Nanobody substitutions against a Klebsiella DUF551 domain-containing protein

The surface that the nanobody covers on this Klebsiella DUF551 domain-containing protein is made of short strands and neighbouring loops, with many acidic side chains among polar and hydrophobic ones. All structures and outcomes here come from computed predictions of the interface, not from measured affinities.

Target sequence: MPGKWIPVSEQMPVEFEAVIAFDGDQVYGEAMYSSGDGFTIDGYDPCDRVQLQSVTHWMPLPAAPEEVKGE

Starting nanobody: QVQLQESGGGLVQAGGSLKLSCTASGLTSPPSRMGWFRQIARKKREFVASISWIGGTTNYLDSVKGRFIISRDDAKNTLYLQMNSLKPEDTAVYYCAAIVSYSRGDRREFSYYWGQGTQVTVSS

Structure prediction before any mutation:
């Protein structure tokens, strides 16, 4: 089902996938995953990213509104 | 000032090969990883391949596995991407990236440095 949270213990995103992340307290809608960096969000300085601590769940970004779900 | 300079792009027939190079200068610390990303017109920049500095661990976009090979030459501070069996859908601007890991206080942070890009065009 689209929009279902995926536990990090079950599956990780693919390398450099943009995702929605949950750290047990807050939802971050603009996170990115990489195996070397963990989950990150934009920092204050250009080109910097800040690692999130304790991410427990994630989900893929939703598809564009006009996208047709395949049968 | 950090500068990444790509080279080796160009026009090539489908099924052909190209080798991209990226030379980094001005880094104050060694990168933890380097990689290649590409951007097809009006789409978001897409990860292609990366290699870690220690251990040499590689990661690839699924659609390029078996066709593209990332490598580095530490003595020359140069990253390479050997692109084989090229397809028209590989047409893109290819960007080199260097990722420098550091700690600020209690936080792990990552600086991403990008090159200017090199055009790869694969004709049918």
């Amino acid at each position: 089902m689209p929009g279902k949270w995926i536990p990090v213990s079950e599956q990780m995103p693919v390398e450099f996938e943009a995702v929605i992340a949950f750290d047990g307290d807050q939802v971050y809608g603009e996170a990115m995953y990489s195996s070397g960096d963990g989950f990150t969000i934009d920092g204050y300085d250009p080109c910097d990213r800040v690692q999130l601590q304790s991410v427990t769940h994630w989900m893929p970004l939703p598809a564009a509104p006009e996208e047709v779900k395949g049968e | 000032q950090v500068q990444l300079q790509e080279s080796g792009g160009g026009l090539v027939q489908a099924g052909g090969s190209l080798k991209l190079s990226c030379t980094a200068s001005g880094l104050t610390s060694p990168p933890s990883r380097m990689g290649w990303f590409r951007q097809i017109a009006r789409k978001k920049r897409e990860f292609v391949a990366s290699i870690s500095w220690i251990g040499g661990t590689t990661n690839y976009l699924d659609s390029v596995k078996g066709r593209f090979i990332i490598s580095r030459d530490d003595a020359k501070n140069t990253l390479y991407l050997q692109m084989n069996s090229l397809k028209p859908e590989d047409t893109a601007v290819y960007y080199c990236a260097a990722i420098v890991s550091y700690s600020r206080g209690d936080r792990r942070e990552f600086s991403y440095y990008w090159g200017q890009g090199t055009q790869v065009t694969v004709s049918s």

Residues are numbered sequentially along each chain, not by an antibody scheme. Each variant is built on and compared with the best design so far, called the incumbent.

The first variant puts methionine in place of Arg33 in the binder's CDR1, and the result is a predicted loss. Neither it nor the starting design docks convincingly, so contacts cannot explain the difference.

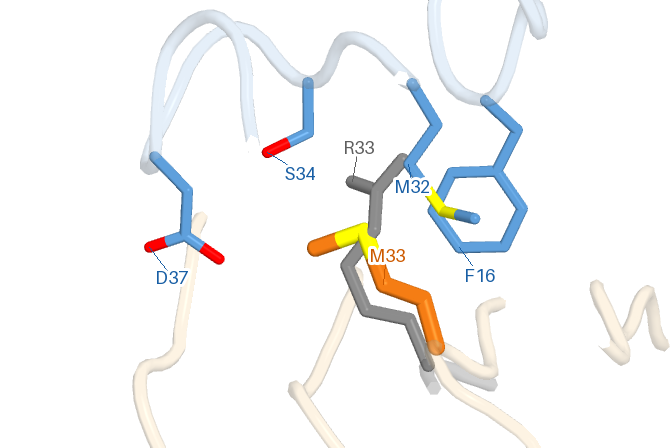
Methionine (orange) in place of Arg33 (gray) near target Phe16, Met32, Ser34 and Asp37 (blue), with the old binder laid onto the new pose. In every panel, a dashed line is a polar contact in that particular model; a bond that most other predictions lack is treated as absent in the text.

Leucine in place of Tyr112, in CDR3, comes out behind in the prediction. The binder's placement is again uncertain, leaving the cause unknown.

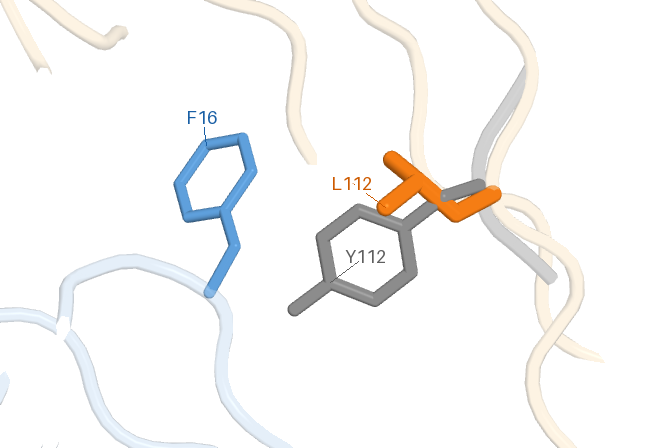
Leucine in place of Tyr112 near target Phe16, with the old binder overlaid on the new pose.

Tyrosine in place of Glu109, in CDR3, gives a predicted gain and is carried forward. The nanobody now has a defined pose, with the new ring resting against target Val50. Covering this hydrophobic residue probably helps, as may removing a negative charge near an acidic surface.

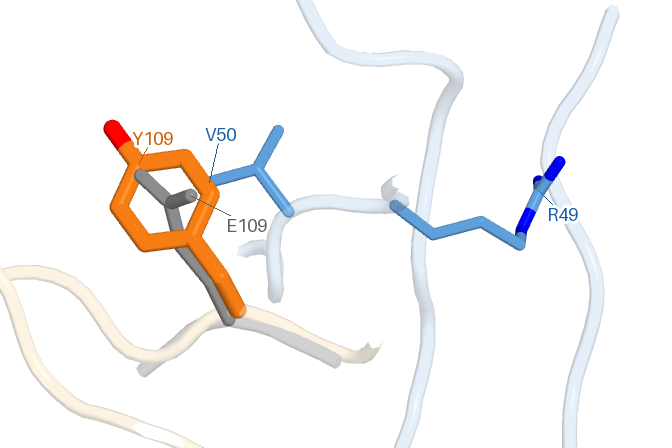
Tyrosine in place of Glu109, with target Arg49 and Val50.

Arginine in place of Ser111, in CDR3, leaves the prediction about level. Serine hydrogen-bonds to target Asp48, while arginine forms a salt bridge with it and lies against both it and target Cys47. The added contact brings no evident advantage, and serine stays.

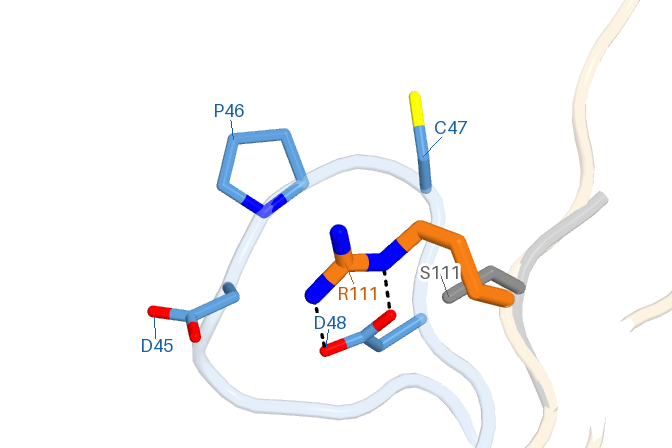
Arginine in place of Ser111, with target Asp45, Pro46, Cys47 and Asp48.

With glutamine in place of Arg33, the variant comes out ahead in the prediction and becomes the incumbent. Arginine forms salt bridges with target Glu15 and Asp37, hydrogen-bonds to target Ser34 and touches target Gly36. Glutamine simply hydrogen-bonds to Ser34 and Asp37. Losing salt bridges does not explain a gain, but a shorter, neutral amide may fit this polar spot more easily.

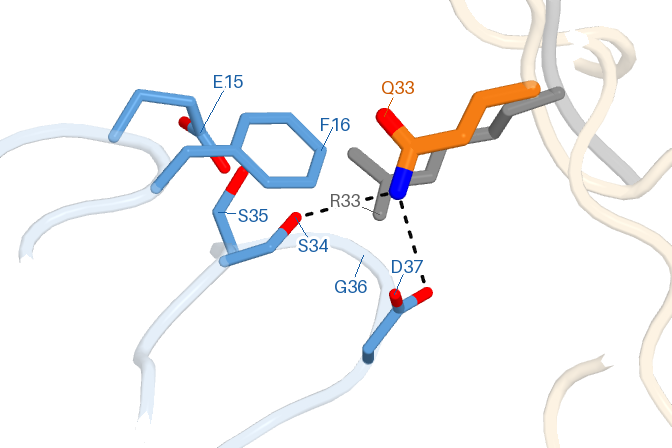
Glutamine in place of Arg33, with target Glu15, Phe16 and Ser34 through Asp37.

Glycine in place of Ser111 produces a large predicted loss. The serine that bonds to target Asp48 is gone, and the complex has no reliable arrangement. The missing hydroxyl, a more flexible CDR3, or both could be responsible.

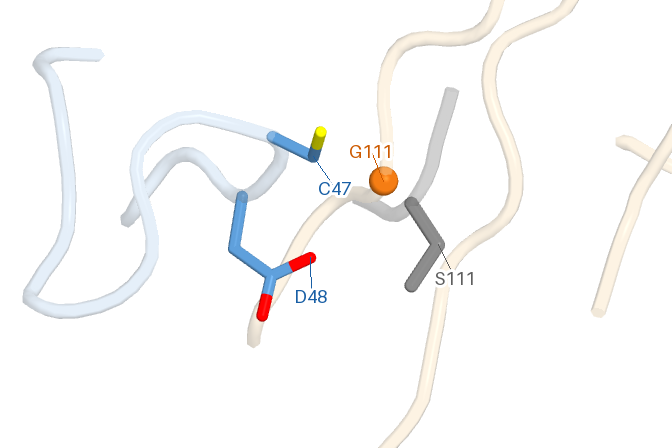
Glycine in place of Ser111, with target Cys47 and Asp48.

Asparagine in place of Gln33, together with isoleucine in place of Thr57 in CDR2, falls far behind in the prediction. No dependable pose remains. Asparagine may be too short to keep glutamine's bonds to target Ser34 and Asp37. Binder Thr57 has no consistent target contact to lose, but its substitution could still contribute.

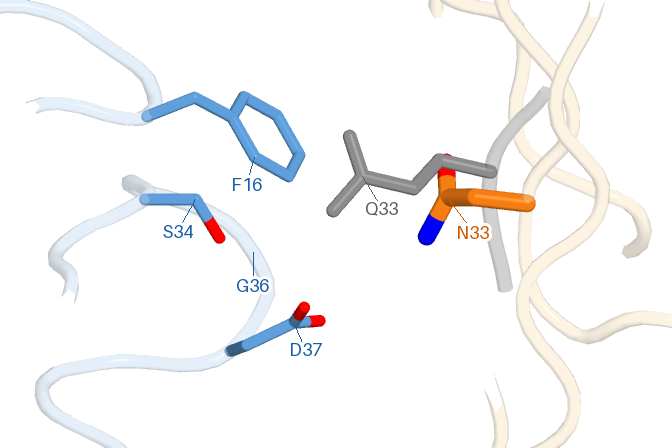
Asparagine in place of Gln33, with target Phe16, Ser34, Gly36 and Asp37.

Asparagine in place of Ser50 in CDR2, paired with aspartate in place of Tyr112, yields a predicted gain, and both enter the incumbent. Where serine only grazes target Glu15 and Phe16, asparagine sits against Glu15 and hydrogen-bonds to it. The tyrosine touches target Phe16, Met32 and Arg49, hydrogen-bonds to target Asp37 and shares a backbone hydrogen bond with target Cys47. Aspartate keeps only Arg49 as a partner, now with a salt bridge.

Elsewhere, binder Gln33 comes to rest on target Phe16, and binder Arg104 and Tyr109 on target Pro46. Matching an amide to an acid and an acid to a base plausibly helps, though neither substitution can be credited alone.

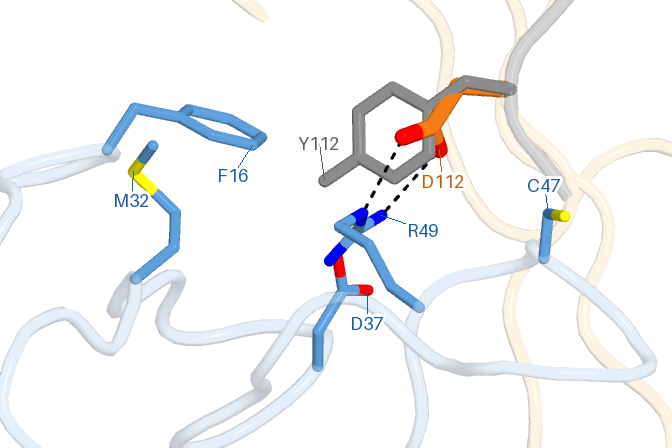
Aspartate in place of Tyr112, with target Phe16, Met32, Asp37, Cys47 and Arg49.

Glutamate in place of Asn50, with serine in place of Asp112, brings a large predicted loss. The binder can no longer be placed with confidence. In the incumbent's arrangement, glutamate would face the like charge of target Glu15, and serine could not form a salt bridge with target Arg49. Either might account for the result.

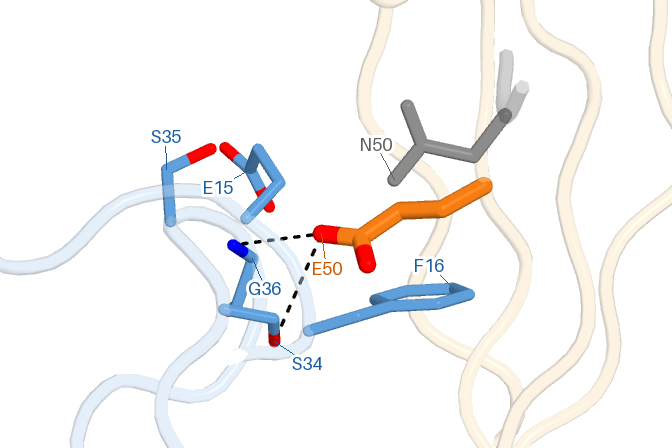
Glutamate in place of Asn50, with target Glu15, Phe16 and Ser34 through Gly36.

Arginine in place of Thr57 makes no appreciable difference to the prediction and is not kept. Neither side chain engages the target steadily, so the added positive charge seems to have no partner.

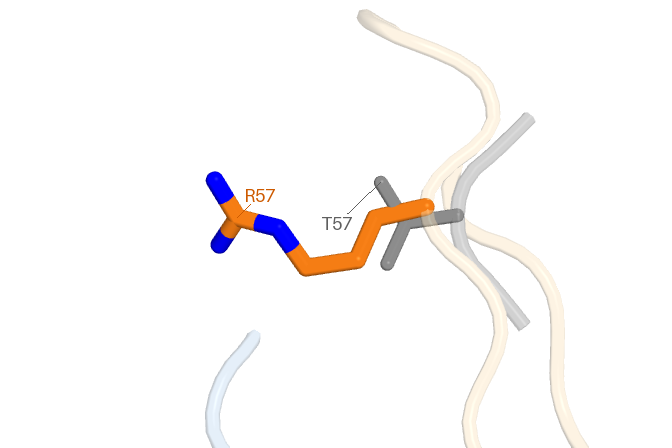
Arginine in place of Thr57, with no target residue near enough to draw.

Arginine in place of Ser111, tried on the present incumbent, is a predicted tie. A salt bridge and packing with target Asp48 replace serine's hydrogen bond, while binder Asp112 loses its packing against target Arg49. These changes may offset one another, and serine remains.

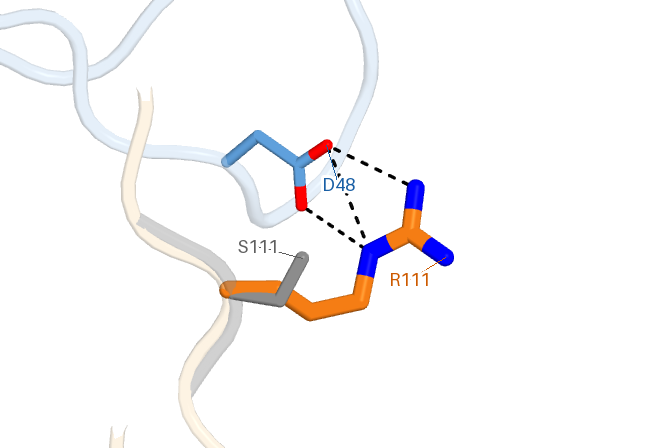
Arginine in place of Ser111, with target Asp48.

Leucine in place of Tyr102, in CDR3, comes out behind in the prediction. Tyrosine lies against target Asp48 and hydrogen-bonds to it, whereas leucine, with no polar tip, finds no lasting contact. The loop's other contacts shift too. Binder Ser111 loses its bond to target Asp48, and binder Arg104 and Tyr109 leave target Pro46. Binder Tyr109 picks up target Cys47, while binder Phe110 gains a backbone hydrogen bond with target Asp48 and contact with target Gln51. These apparently fail to compensate, suggesting that Tyr102 helps position the loop.

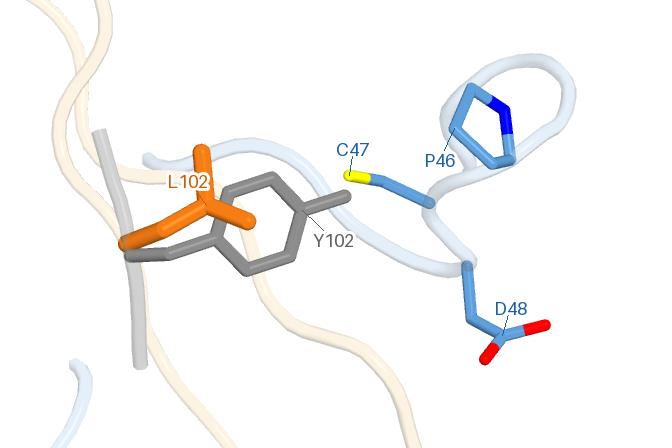
Leucine in place of Tyr102, with target Pro46, Cys47 and Asp48.

Aspartate in place of Ser52 and arginine in place of Thr57, both in CDR2, finish about even with the incumbent in the prediction. Neither original residue holds a regular target contact. The aspartate merely brushes target Gly36 and the arginine remains unengaged, consistent with positions at the interface's edge. Neither is adopted.

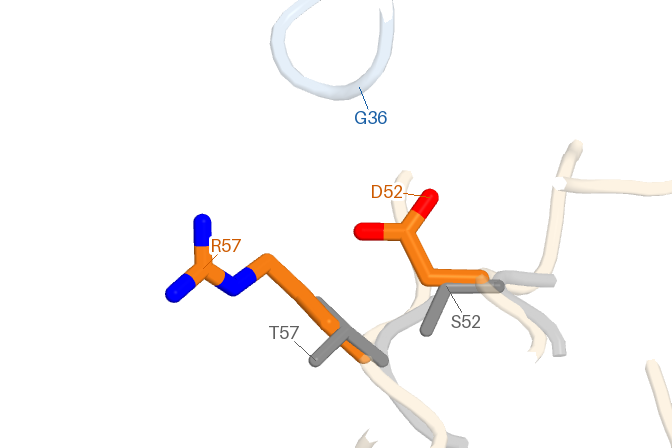
Aspartate in place of Ser52 and arginine in place of Thr57, with target Gly36.

Glycine in place of Ser32 in CDR1, combined with isoleucine in place of Asp112, ends far behind in the prediction. The variant has no trustworthy pose. Binder Ser32 only skims target Asp37, so losing the salt bridge to target Arg49 is the more obvious suspect, although glycine could also loosen CDR1.

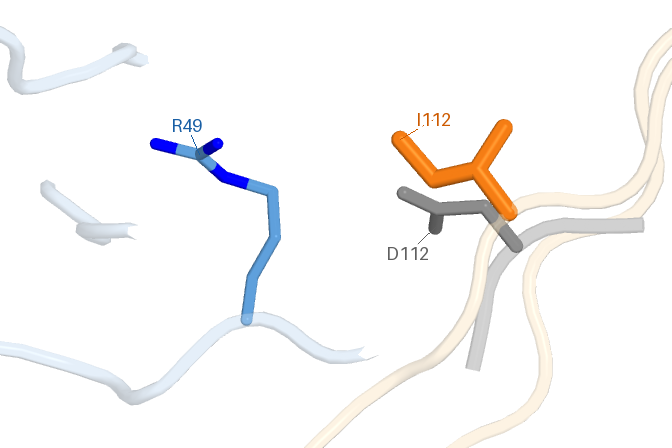
Isoleucine in place of Asp112, with target Arg49.

For alanine in place of Ser111 with glutamate in place of Asp112, the predicted loss is large. Docking again becomes uncertain. Alanine has no hydroxyl to offer target Asp48, and glutamate keeps the charge but may be too long to meet target Arg49 well. The two effects cannot be separated.

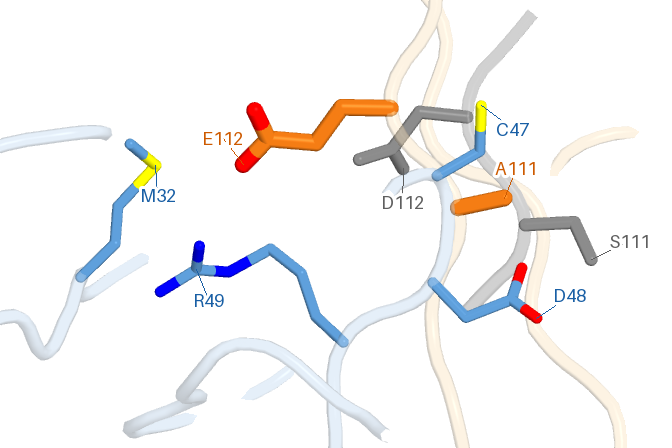
Alanine in place of Ser111 and glutamate in place of Asp112, with target Met32, Cys47, Asp48 and Arg49.

Histidine in place of Asp106, in CDR3, leaves the prediction essentially unchanged, and the incumbent stands. A backbone hydrogen bond to target Gln53 disappears without a steady replacement, which suggests that it contributes little.

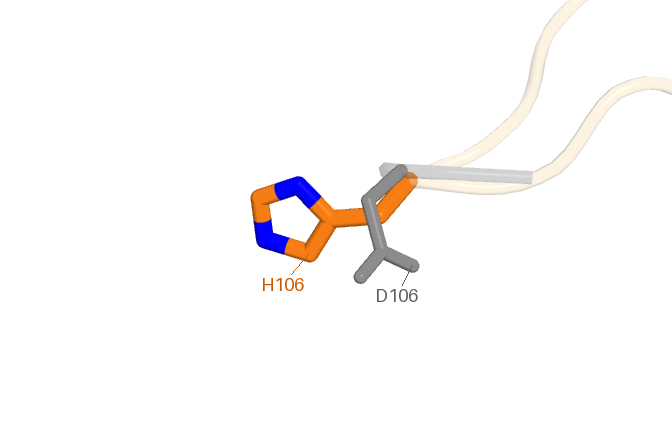
Histidine in place of Asp106, with no target residue close enough to show.

The best design overall carries Gln33, Asn50, Tyr109 and Asp112. It comes out far ahead of the start in the prediction, with moderate confidence in its modelled interface.

Final nanobody: QVQLQESGGGLVQAGGSLKLSCTASGLTSPPSQMGWFRQIARKKREFVANISWIGGTTNYLDSVKGRFIISRDDAKNTLYLQMNSLKPEDTAVYYCAAIVSYSRGDRRYFSDYWGQGTQVTVSS

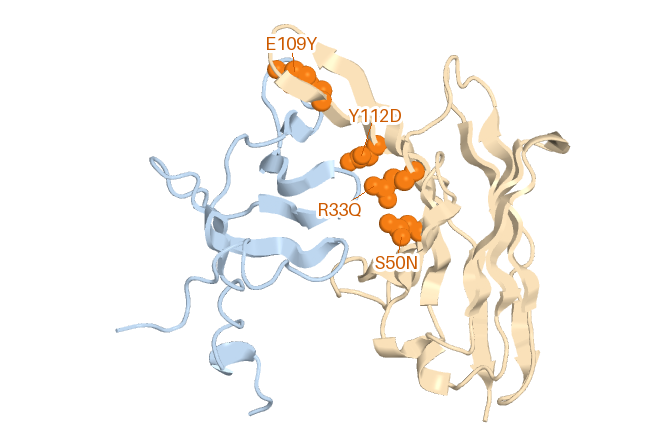
The whole final complex, with the target pale blue, the binder pale orange and the side chains that differ from the start as orange spheres.

The predictions favor a binder that covers two patches. At the first, binder Phe37, Phe47 and Ile99 gather around target Phe16, and binder Asn59 touches target Glu15, although none of these is tested by substitution. Neutral amides suit the neighbouring positions: glutamine at binder position 33 for target Ser34 and Asp37, and asparagine at 50 for target Glu15.

At the second, CDR3 runs along a target strand, with binder Arg108 and Phe110 making backbone hydrogen bonds to target Gln51 and Arg49. Here the predictions favor tyrosine at binder position 109 over target Pro46 and Val50, and aspartate at 112 opposite target Arg49. Target Asp48 is best served by hydrogen-bond donors: tyrosine at 102, and serine or arginine at 111. The preferences at 50 and 112 rest on paired substitutions.

The predictions argue against glycine at binder position 111 and leucine at 102. On paired evidence only, they also discourage shortening Gln33, putting an acid at 50 or alanine at 111, and replacing Asp112. Positions 52, 57 and 106 tolerate the substitutions tried. Although the target is acidic, none of the added arginines yields a predicted gain, so local fit appears to matter more than overall positive charge.